The target was a PIN domain-containing protein from Cyanophyceae, possibly represented here by a single domain. The site was a mostly helical surface with adjoining loops, and the binder was a nanobody (VHH).

Target sequence: MRRVFADTGYWVALLNPKDELHQKARDISKQMDSLYIFTSEMVLAEVLNDFSKRGAFFRQAAIELIESLYNHPNVTVIQQPDYRVWVKQP

Starting nanobody: EVQLVESGGGLVQPGGSLRLSCVGSGRKYLIDDAGWYRQAPGQEPEFLARISLDLDTKYADSVKGRFTISRDLAKSTVYLQMDYLKPEDTAVYYCNADWLLINVNAWGQGTQVTVSS

In silico complex, binder last:
């Protein structure tokens, strides 16, 4: 099973249907049952911050996404002790 | 194991109103696009309304101005407010949704709406 890192741009594109990369992000997300996905607490904080500026609805959407990622069996959220991103590559 | 459960159907007089609810189980997965459809016996299924994650909405011409789709992300619920109901609105109403983080499209079991004097 492939291992990939999902950055802020990916999650933003996934949640926003008007993002120019939305369809590409959505196509990738349909493969999540066949991937090991890594992301970080810093990435998710950036996602929440970005969507919070867009209003209460998008803030809630980001919260729901983040909760689902912590509960998704193929997703690992990496801690960032010095706000740099650590990625384990296959 | 995601499911959709419709509720709020029933018998209503012409000119009346109903609000349908569609609740997603497995709250840990975010509903992406969701919509409402209906089918009367012996007829083809009919699209009614759809709502995207960014609250963009689309309506069939037959219900525009009478039906309103909305959603509540925290409750994983999609609503269909139906006003000025007519006998021709009598049908089984179905909810359909895609989930964002899994490759699943699901239908509810349906809820009966009957508009009769």
């Amino acid at each position: 099973m492939r291992r990939v890192f999902a950055d802020t741009g990916y999650w933003v594109a996934l949640l926003n249907p008007k993002d120019e990369l939305h369809q590409k992000a959505r196509d990738i997300s349909k493969q999540m049952d066949s991937l090991y996905i890594f992301t970080s607490e810093m990435v998710l904080a950036e996602v929440l911050n970005d969507f919070s500026k867009r209003g209460a609805f998008f803030r809630q959407a980001a919260i729901e996404l983040i909760e689902s990622l912590y509960n998704h069996p193929n997703v690992t959220v990496i801690q960032q002790p010095d706000y740099r991103v650590w990625v384990k590559q296959p | 194991e995601v499911q959709l459960v419709e509720s709020g159907g029933g018998l209503v007089q012409p000119g009346g109103s109903l609000r349908l609810s569609c609740v997603g189980s497995g709250r840990k997965y975010l509903i992406d696009d969701a919509g409402w459809y209906r089918q009367a016996p012996g007829q083809e299924p009919e699209f009614l309304a759809r709502i995207s994650l960014d609250l963009d909405t689309k309506y069939a011409d037959s219900v525009k101005g009478r039906f309103t789709i909305s959603r509540d992300l925290a409750k994983s619920t999609v609503y269909l407010q139906m006003d000025y109901l007519k006998p021709e609105d009598t049908a089984v109403y179905y909810c359909n949704a895609d989930w964002l983080l899994i490759n699943v499209n699901a239908w509810g079991q349906g809820t009966q709406v009957t508009v009769s004097s």

The site combined hydrophobic target residues such as Leu14, Met32, Phe57 and Leu65 with polar ones such as Lys18, Arg26, Ser68 and His72. Residues were numbered sequentially along each chain, not by an antibody scheme. All structures and changes in binding described here were computed, and none was measured. Each round was compared with the baseline, the best design up to that point.

Round 1 tested Lys28Pro in the binder's CDR1, where the lysine only grazed target Ser68 and Asn71. The swap was predicted to be tolerated but neutral and was not kept. Proline rested against Asn71, and the backbones of binder residues 28 and 30 hydrogen-bonded to Ser68, without evident benefit.

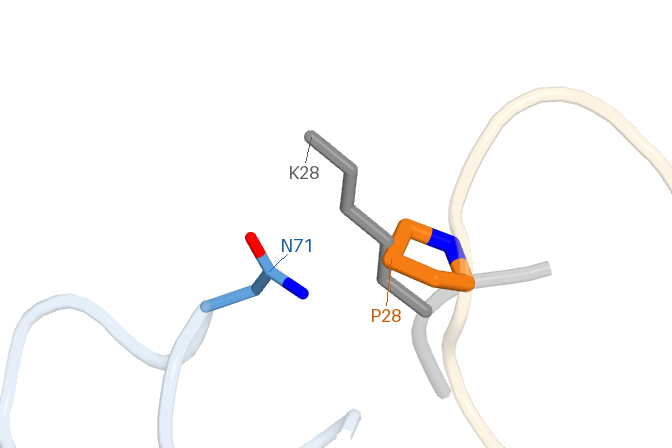
Lys28Pro near target Asn71, with the old side chain gray, the new one orange and target residues blue. In every panel, a dashed line is a polar contact in that particular model; the text follows the consensus of the predictions, so the two can differ.

In round 2, Asn103Asp altered a CDR3 residue that brushed target Lys30. The ranking was essentially unchanged, and the baseline stood. Aspartate stayed in marginal contact and formed no salt bridge, although the binder's Lys28 gained a backbone hydrogen bond to target Ser68.

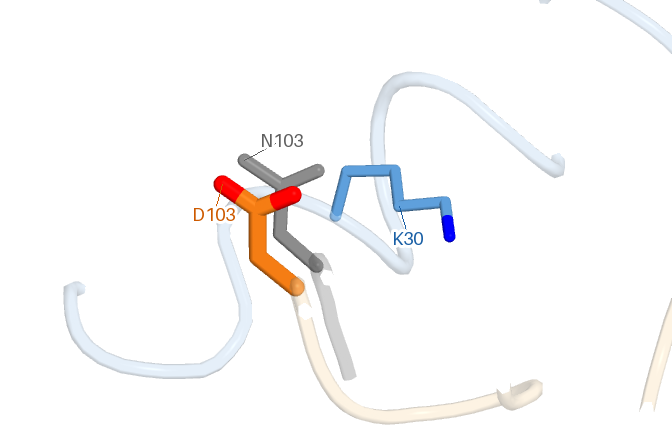
Asn103Asp beside target Lys30.

Round 3 introduced Leu30Arg in CDR1, where leucine lay against target Glu64. The variant ranked worse and was dropped. It could not be placed reliably on the target, so nothing suggested that arginine had paired with the glutamate; a nonpolar side chain may suit this spot better.

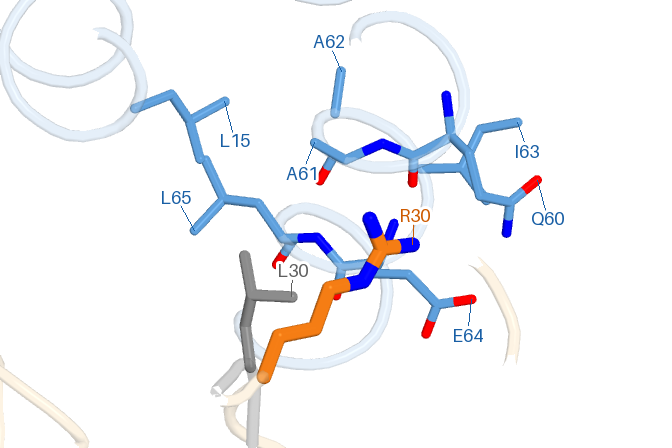
Leu30Arg laid onto the earlier pose, near target residues including Ala61, Glu64 and Leu65.

Asp32Tyr, in round 4, replaced a CDR1 aspartate that formed a salt bridge with target Arg26. It was computed to be favorable and became the baseline. Tyrosine lay against target His22 and Arg26 and hydrogen-bonded to His22. Backbone hydrogen bonds also appeared from binder Trp99 and Leu100 to Arg26, and from Lys28 to Ser68. Ring packing and these added bonds probably outweighed the lost charge pair.

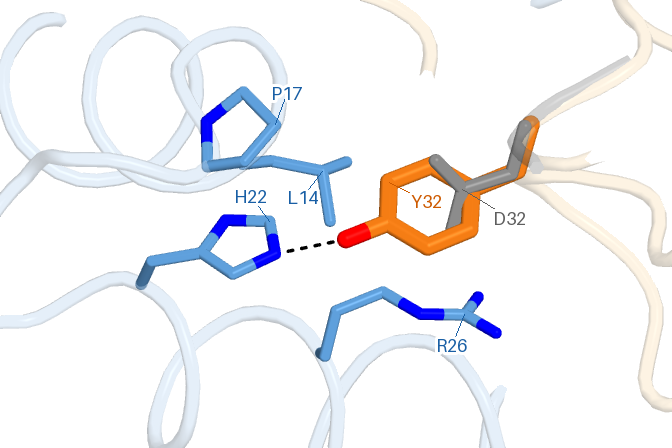
Asp32Tyr with target Leu14, Pro17, His22 and Arg26.

Round 5 retried Asn103Asp, with the asparagine now resting on target Lys30. Predicted binding was again about the same, and the swap was not retained. Aspartate kept the contact, but its charge brought no apparent gain.

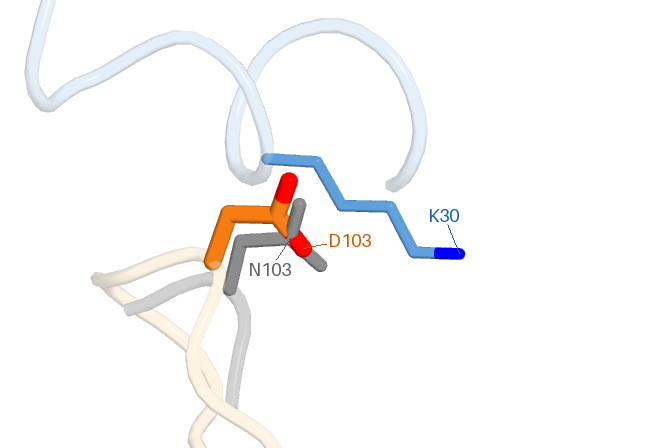
Asn103Asp against target Lys30.

In round 6, Leu100Gly removed a CDR3 side chain that contacted target Leu14, at a position whose backbone hydrogen-bonded to Arg26 and Ser29. The swap was predicted to be severely damaging and was discarded. No dependable binding pose emerged. Glycine presumably both emptied a hydrophobic contact and loosened the backbone supplying those bonds.

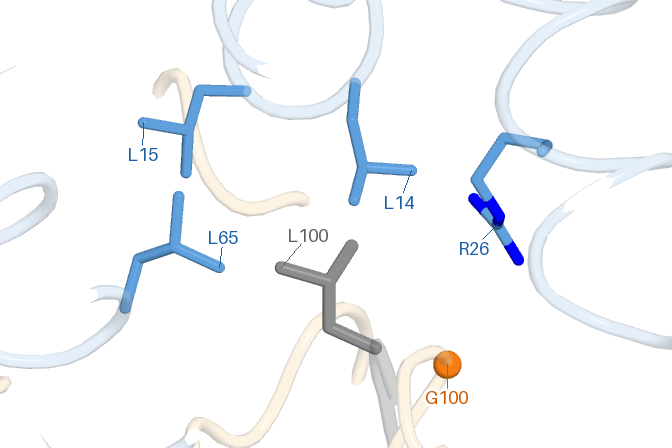
Leu100Gly with target Leu14, Leu15, Arg26 and Leu65.

Round 7 made Leu53Val in CDR2, where leucine sat against target Leu15. Predicted binding was weaker, so leucine stayed. Valine touched target Pro17 instead, suggesting that it was too short to reach Leu15.

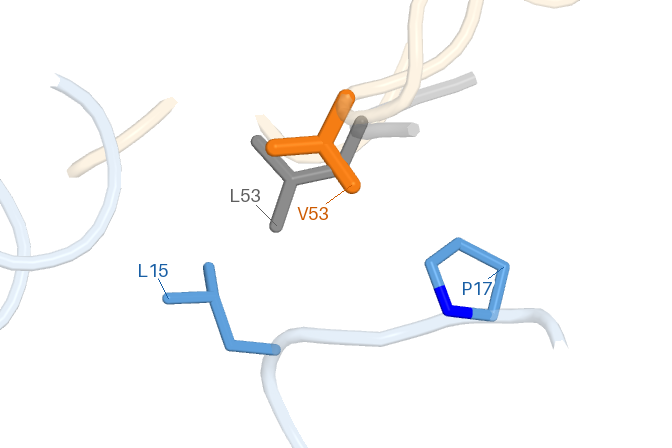
Leu53Val with target Leu15 and Pro17.

Round 8 tested Leu53Ala at the same contact with target Leu15. This variant ranked far worse and was set aside. Its placement was uncertain, and the result was consistent with a penalty that grew as the hydrophobic side chain shrank.

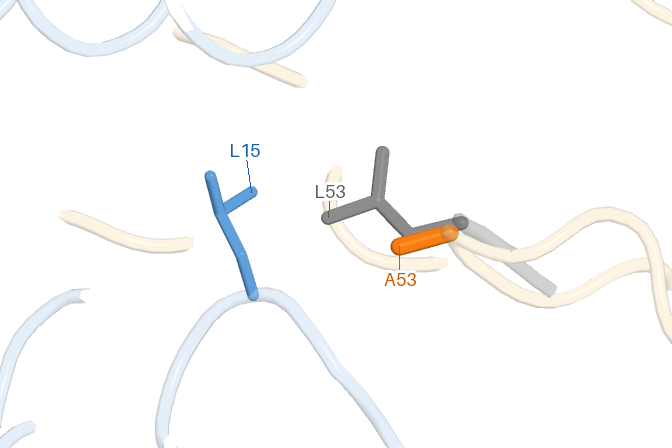
Leu53Ala near target Leu15.

Tyr32Val followed in round 9, replacing the CDR1 ring that contacted target His22 and Arg26. It was predicted to destabilize the complex and was not kept. Valine still touched Arg26 but lost both the packing and the hydrogen bond with His22, the likely cost.

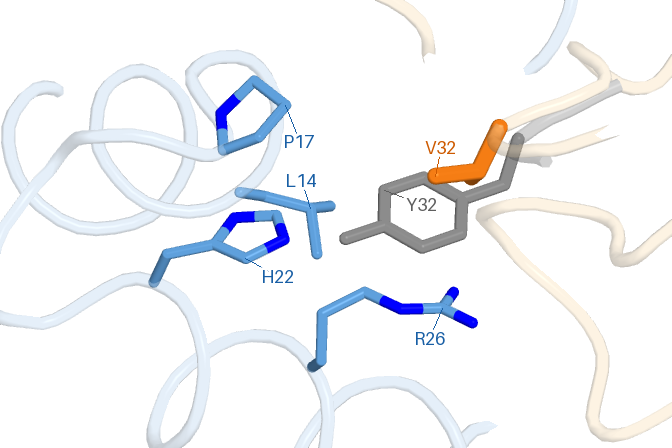
Tyr32Val with target Leu14, Pro17, His22 and Arg26.

In round 10, Leu53Arg put a long, charged side chain at the CDR2 contact with target Leu15. The swap was computed to be highly unfavorable, and the baseline held. No pose could be trusted, but length alone evidently did not suffice: the position seemed to need a nonpolar group of about leucine's size.

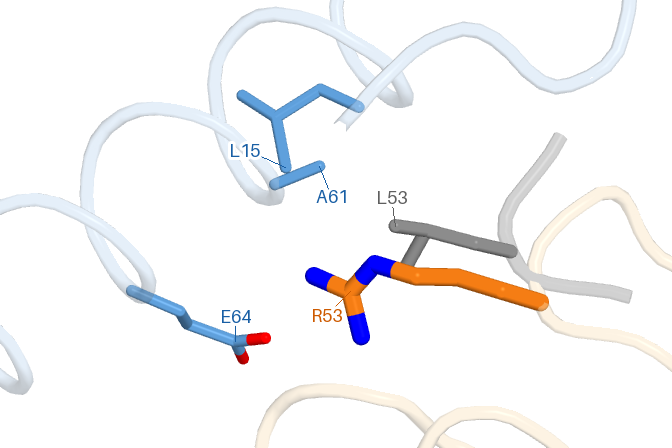
Leu53Arg with target Leu15, Ala61 and Glu64.

Round 11 tried Tyr32Trp, enlarging the ring that lay on target His22 and Arg26. The design ranked worse, and tyrosine remained. Tryptophan touched both residues and also Pro17, but the hydrogen bond to His22 disappeared, as did those from the binder's Trp99 and Leu100 backbones to Arg26. Extra surface apparently could not replace this polar network.

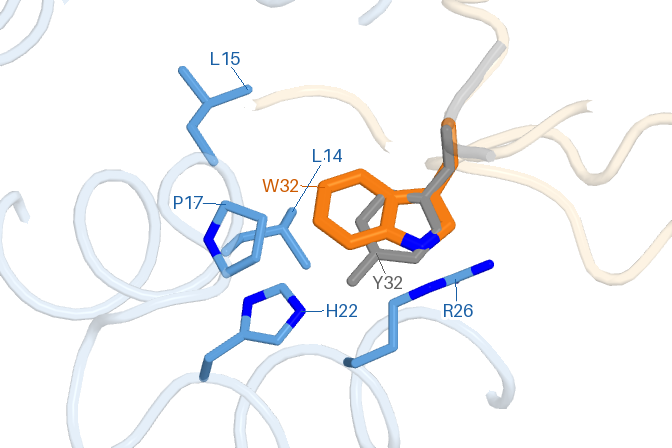
Tyr32Trp with target residues including Pro17, His22 and Arg26.

Lys28Leu, in round 12, changed a CDR1 residue whose backbone hydrogen-bonded to target Ser68. The ranking hardly moved, and the baseline was retained. Leucine only skimmed Ser68. Together with the proline result, this suggested that neither the side chain nor that bond mattered much.

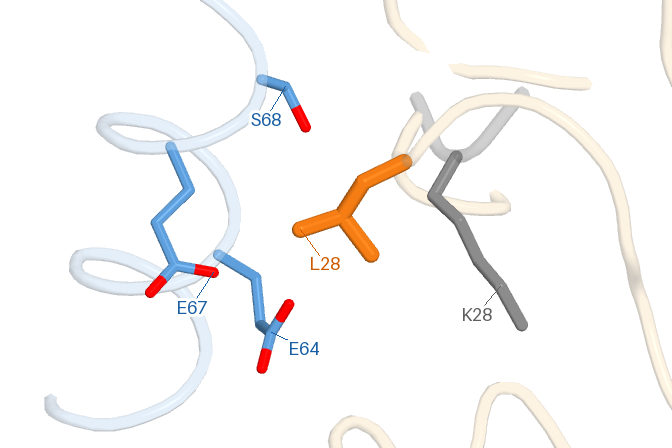
Lys28Leu with target Glu64, Glu67 and Ser68.

Round 13 combined Tyr29Trp/Leu53Trp/Leu55Tyr in CDR1 and CDR2, where the original residues contacted target His72, Leu15 and Phe57, respectively. Predicted binding was much weaker, and the set was dropped. The variant had no well-defined pose. The larger aromatic groups may have crowded the interface, but no single swap could be blamed.

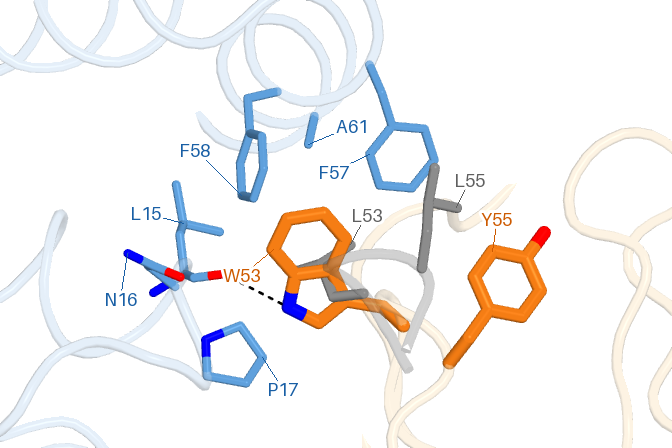
Leu53Trp and Leu55Tyr with target residues including Leu15, Phe57 and Phe58.

Round 14 made Tyr29Val/Leu55Tyr/Leu101Tyr. Binder Tyr29 had touched target His72 and Leu55 had touched Phe57, while Leu101 in CDR3 nestled among Met32, Leu65, Ser68 and Leu69 and hydrogen-bonded through its backbone to His72. The combination was predicted to destabilize the complex greatly and was not adopted. Again no reliable pose was found. Leu55Tyr was shared with the previous round but never tested alone, and lost packing at 29 or crowding at 101 was also plausible.

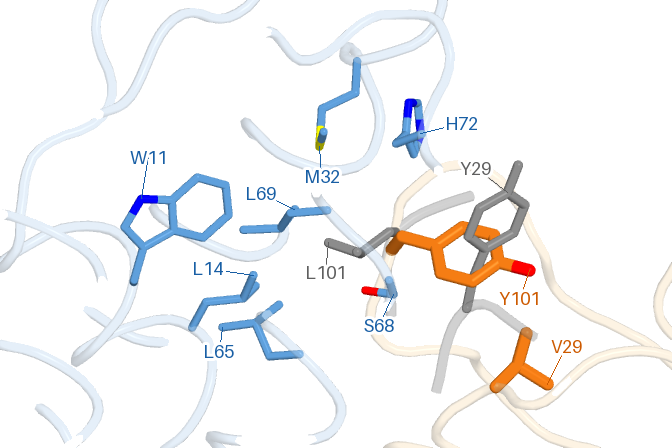
Leu101Tyr and Tyr29Val with target residues including Met32, Leu65, Leu69 and His72.

In round 15, Asp98Asn/Leu101Ile/Ile102Thr altered CDR3. Besides Leu101 in its largely hydrophobic patch, this involved Asp98 and Ile102, which lightly touched target Arg26 and His72, respectively. The set was computed to be unfavorable and was left behind. Asn98 made no consistent contact, and Thr102 grazed target Asp33. Ile101 kept the backbone bond and added packing on His72 but lost Leu65, perhaps because of its different branching. The separate contributions were unresolved.

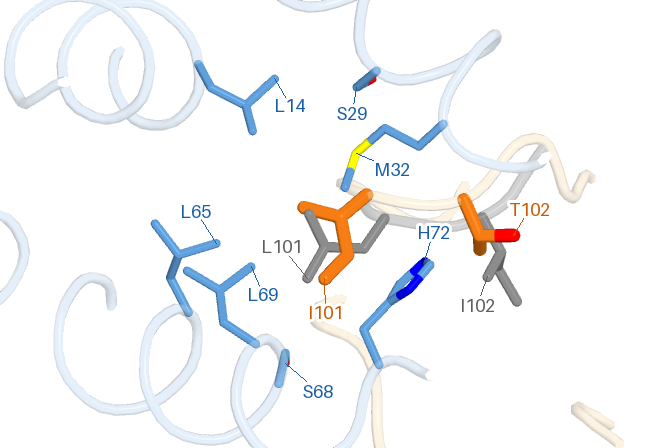
Leu101Ile and Ile102Thr with target residues including Met32, Leu65, Leu69 and His72.

Round 16 tested Asp54Glu in CDR2, where aspartate lay against target Pro17 and Phe58 and formed a salt bridge with Lys18. The swap was predicted to be damaging, so aspartate stayed. Glutamate touched all three residues but no longer made the salt bridge. Its extra methylene probably carried the charge out of position.

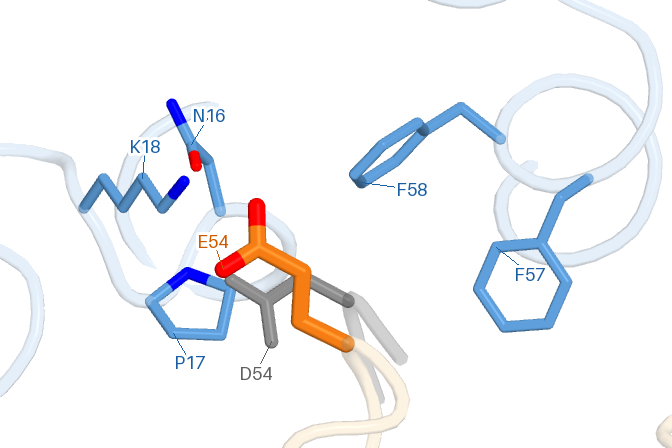
Asp54Glu with target residues including Pro17, Lys18 and Phe58.

Round 17 brought together Leu30Met/Asp33Asn in CDR1 and Asn103Asp in CDR3. In the baseline, binder Leu30 contacted target Leu65, binder Asp33 no longer had its initial salt bridge to Arg26 or any other steady partner, and Asn103 rested on target Lys30. The combination ranked better and became the baseline. Methionine spanned both Glu64 and Leu65, Asn33 remained without a partner, and Asp103 stayed on Lys30. Since Asn103Asp alone had been neutral, wider packing at 30 or removal of an unpaired charge at 33 offered likelier explanations, though neither was isolated.

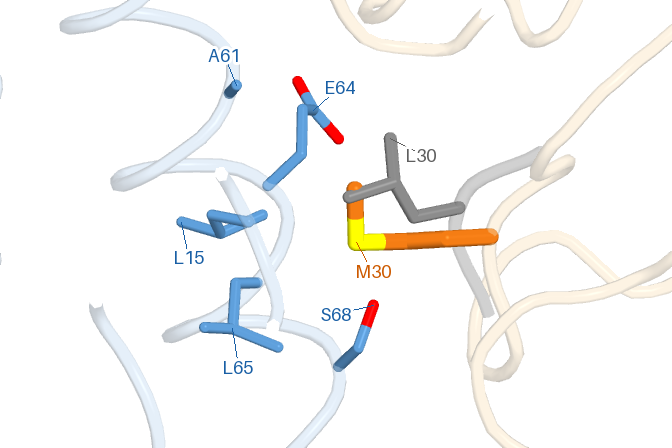
Leu30Met with target residues including Glu64, Leu65 and Ser68.

In round 18, Val104Lys changed a CDR3 residue with no persistent target contact. It was predicted to be advantageous and was carried forward. Lysine had no steady partner either, although the binder's Arg27 gained a backbone hydrogen bond to target Ser68. Any effect was presumably indirect, and the contacts did not clearly explain it.

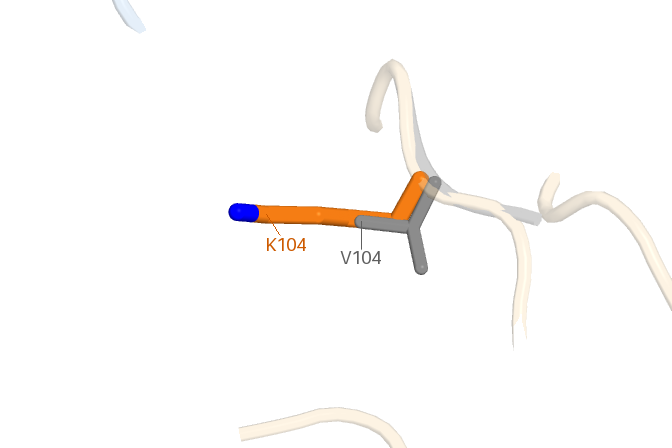
Val104Lys, with no target residue close enough to be drawn.

The best design overall carried Leu30Met/Asp32Tyr/Asp33Asn/Asn103Asp/Val104Lys. It ranked far better than the start, and its predicted interface was of moderate confidence.

Final nanobody: EVQLVESGGGLVQPGGSLRLSCVGSGRKYMIYNAGWYRQAPGQEPEFLARISLDLDTKYADSVKGRFTISRDLAKSTVYLQMDYLKPEDTAVYYCNADWLLIDKNAWGQGTQVTVSS

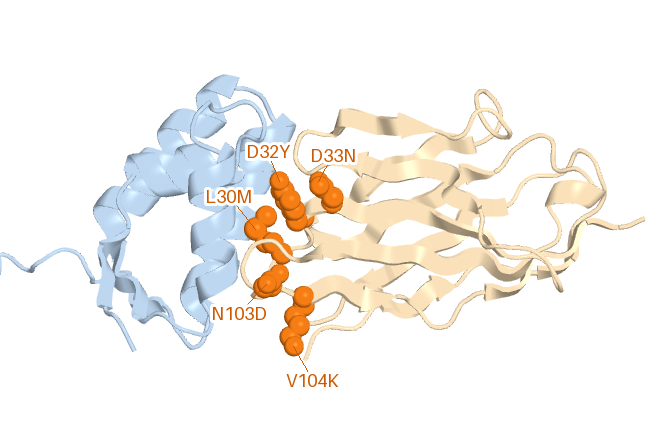
The whole final complex, with the target pale blue, the binder pale orange and side chains that differ from the start as orange spheres.

For this target, the predictions favored aliphatic packing supported by well-placed polar groups. The clearest requirements in the binder were Leu53 against target Leu15, Leu100 against Leu14 with backbone bonds to Arg26 and Ser29, a tyrosine at 32 to meet His22 and Arg26, and a short acid at 54 to pair with Lys18. Position 30 suited a nonpolar chain beside target Glu64 and Leu65, with methionine in the best design. Binder Tyr29 on His72, Leu55 on Phe57 and Leu101 on Met32 and Leu65 appeared worth keeping, although they were changed only in combinations. Framework Arg71 and Leu73 also covered target Phe57 but were not varied. Positions 28 and 103 tolerated the swaps tried, and lysine was favored over valine at 104 without a direct contact. The predictions argued against shrinking Leu53 or Leu100, placing arginine at 30 or 53, exchanging Tyr32 for valine or tryptophan, lengthening Asp54, and introducing several bulky aromatic residues at once.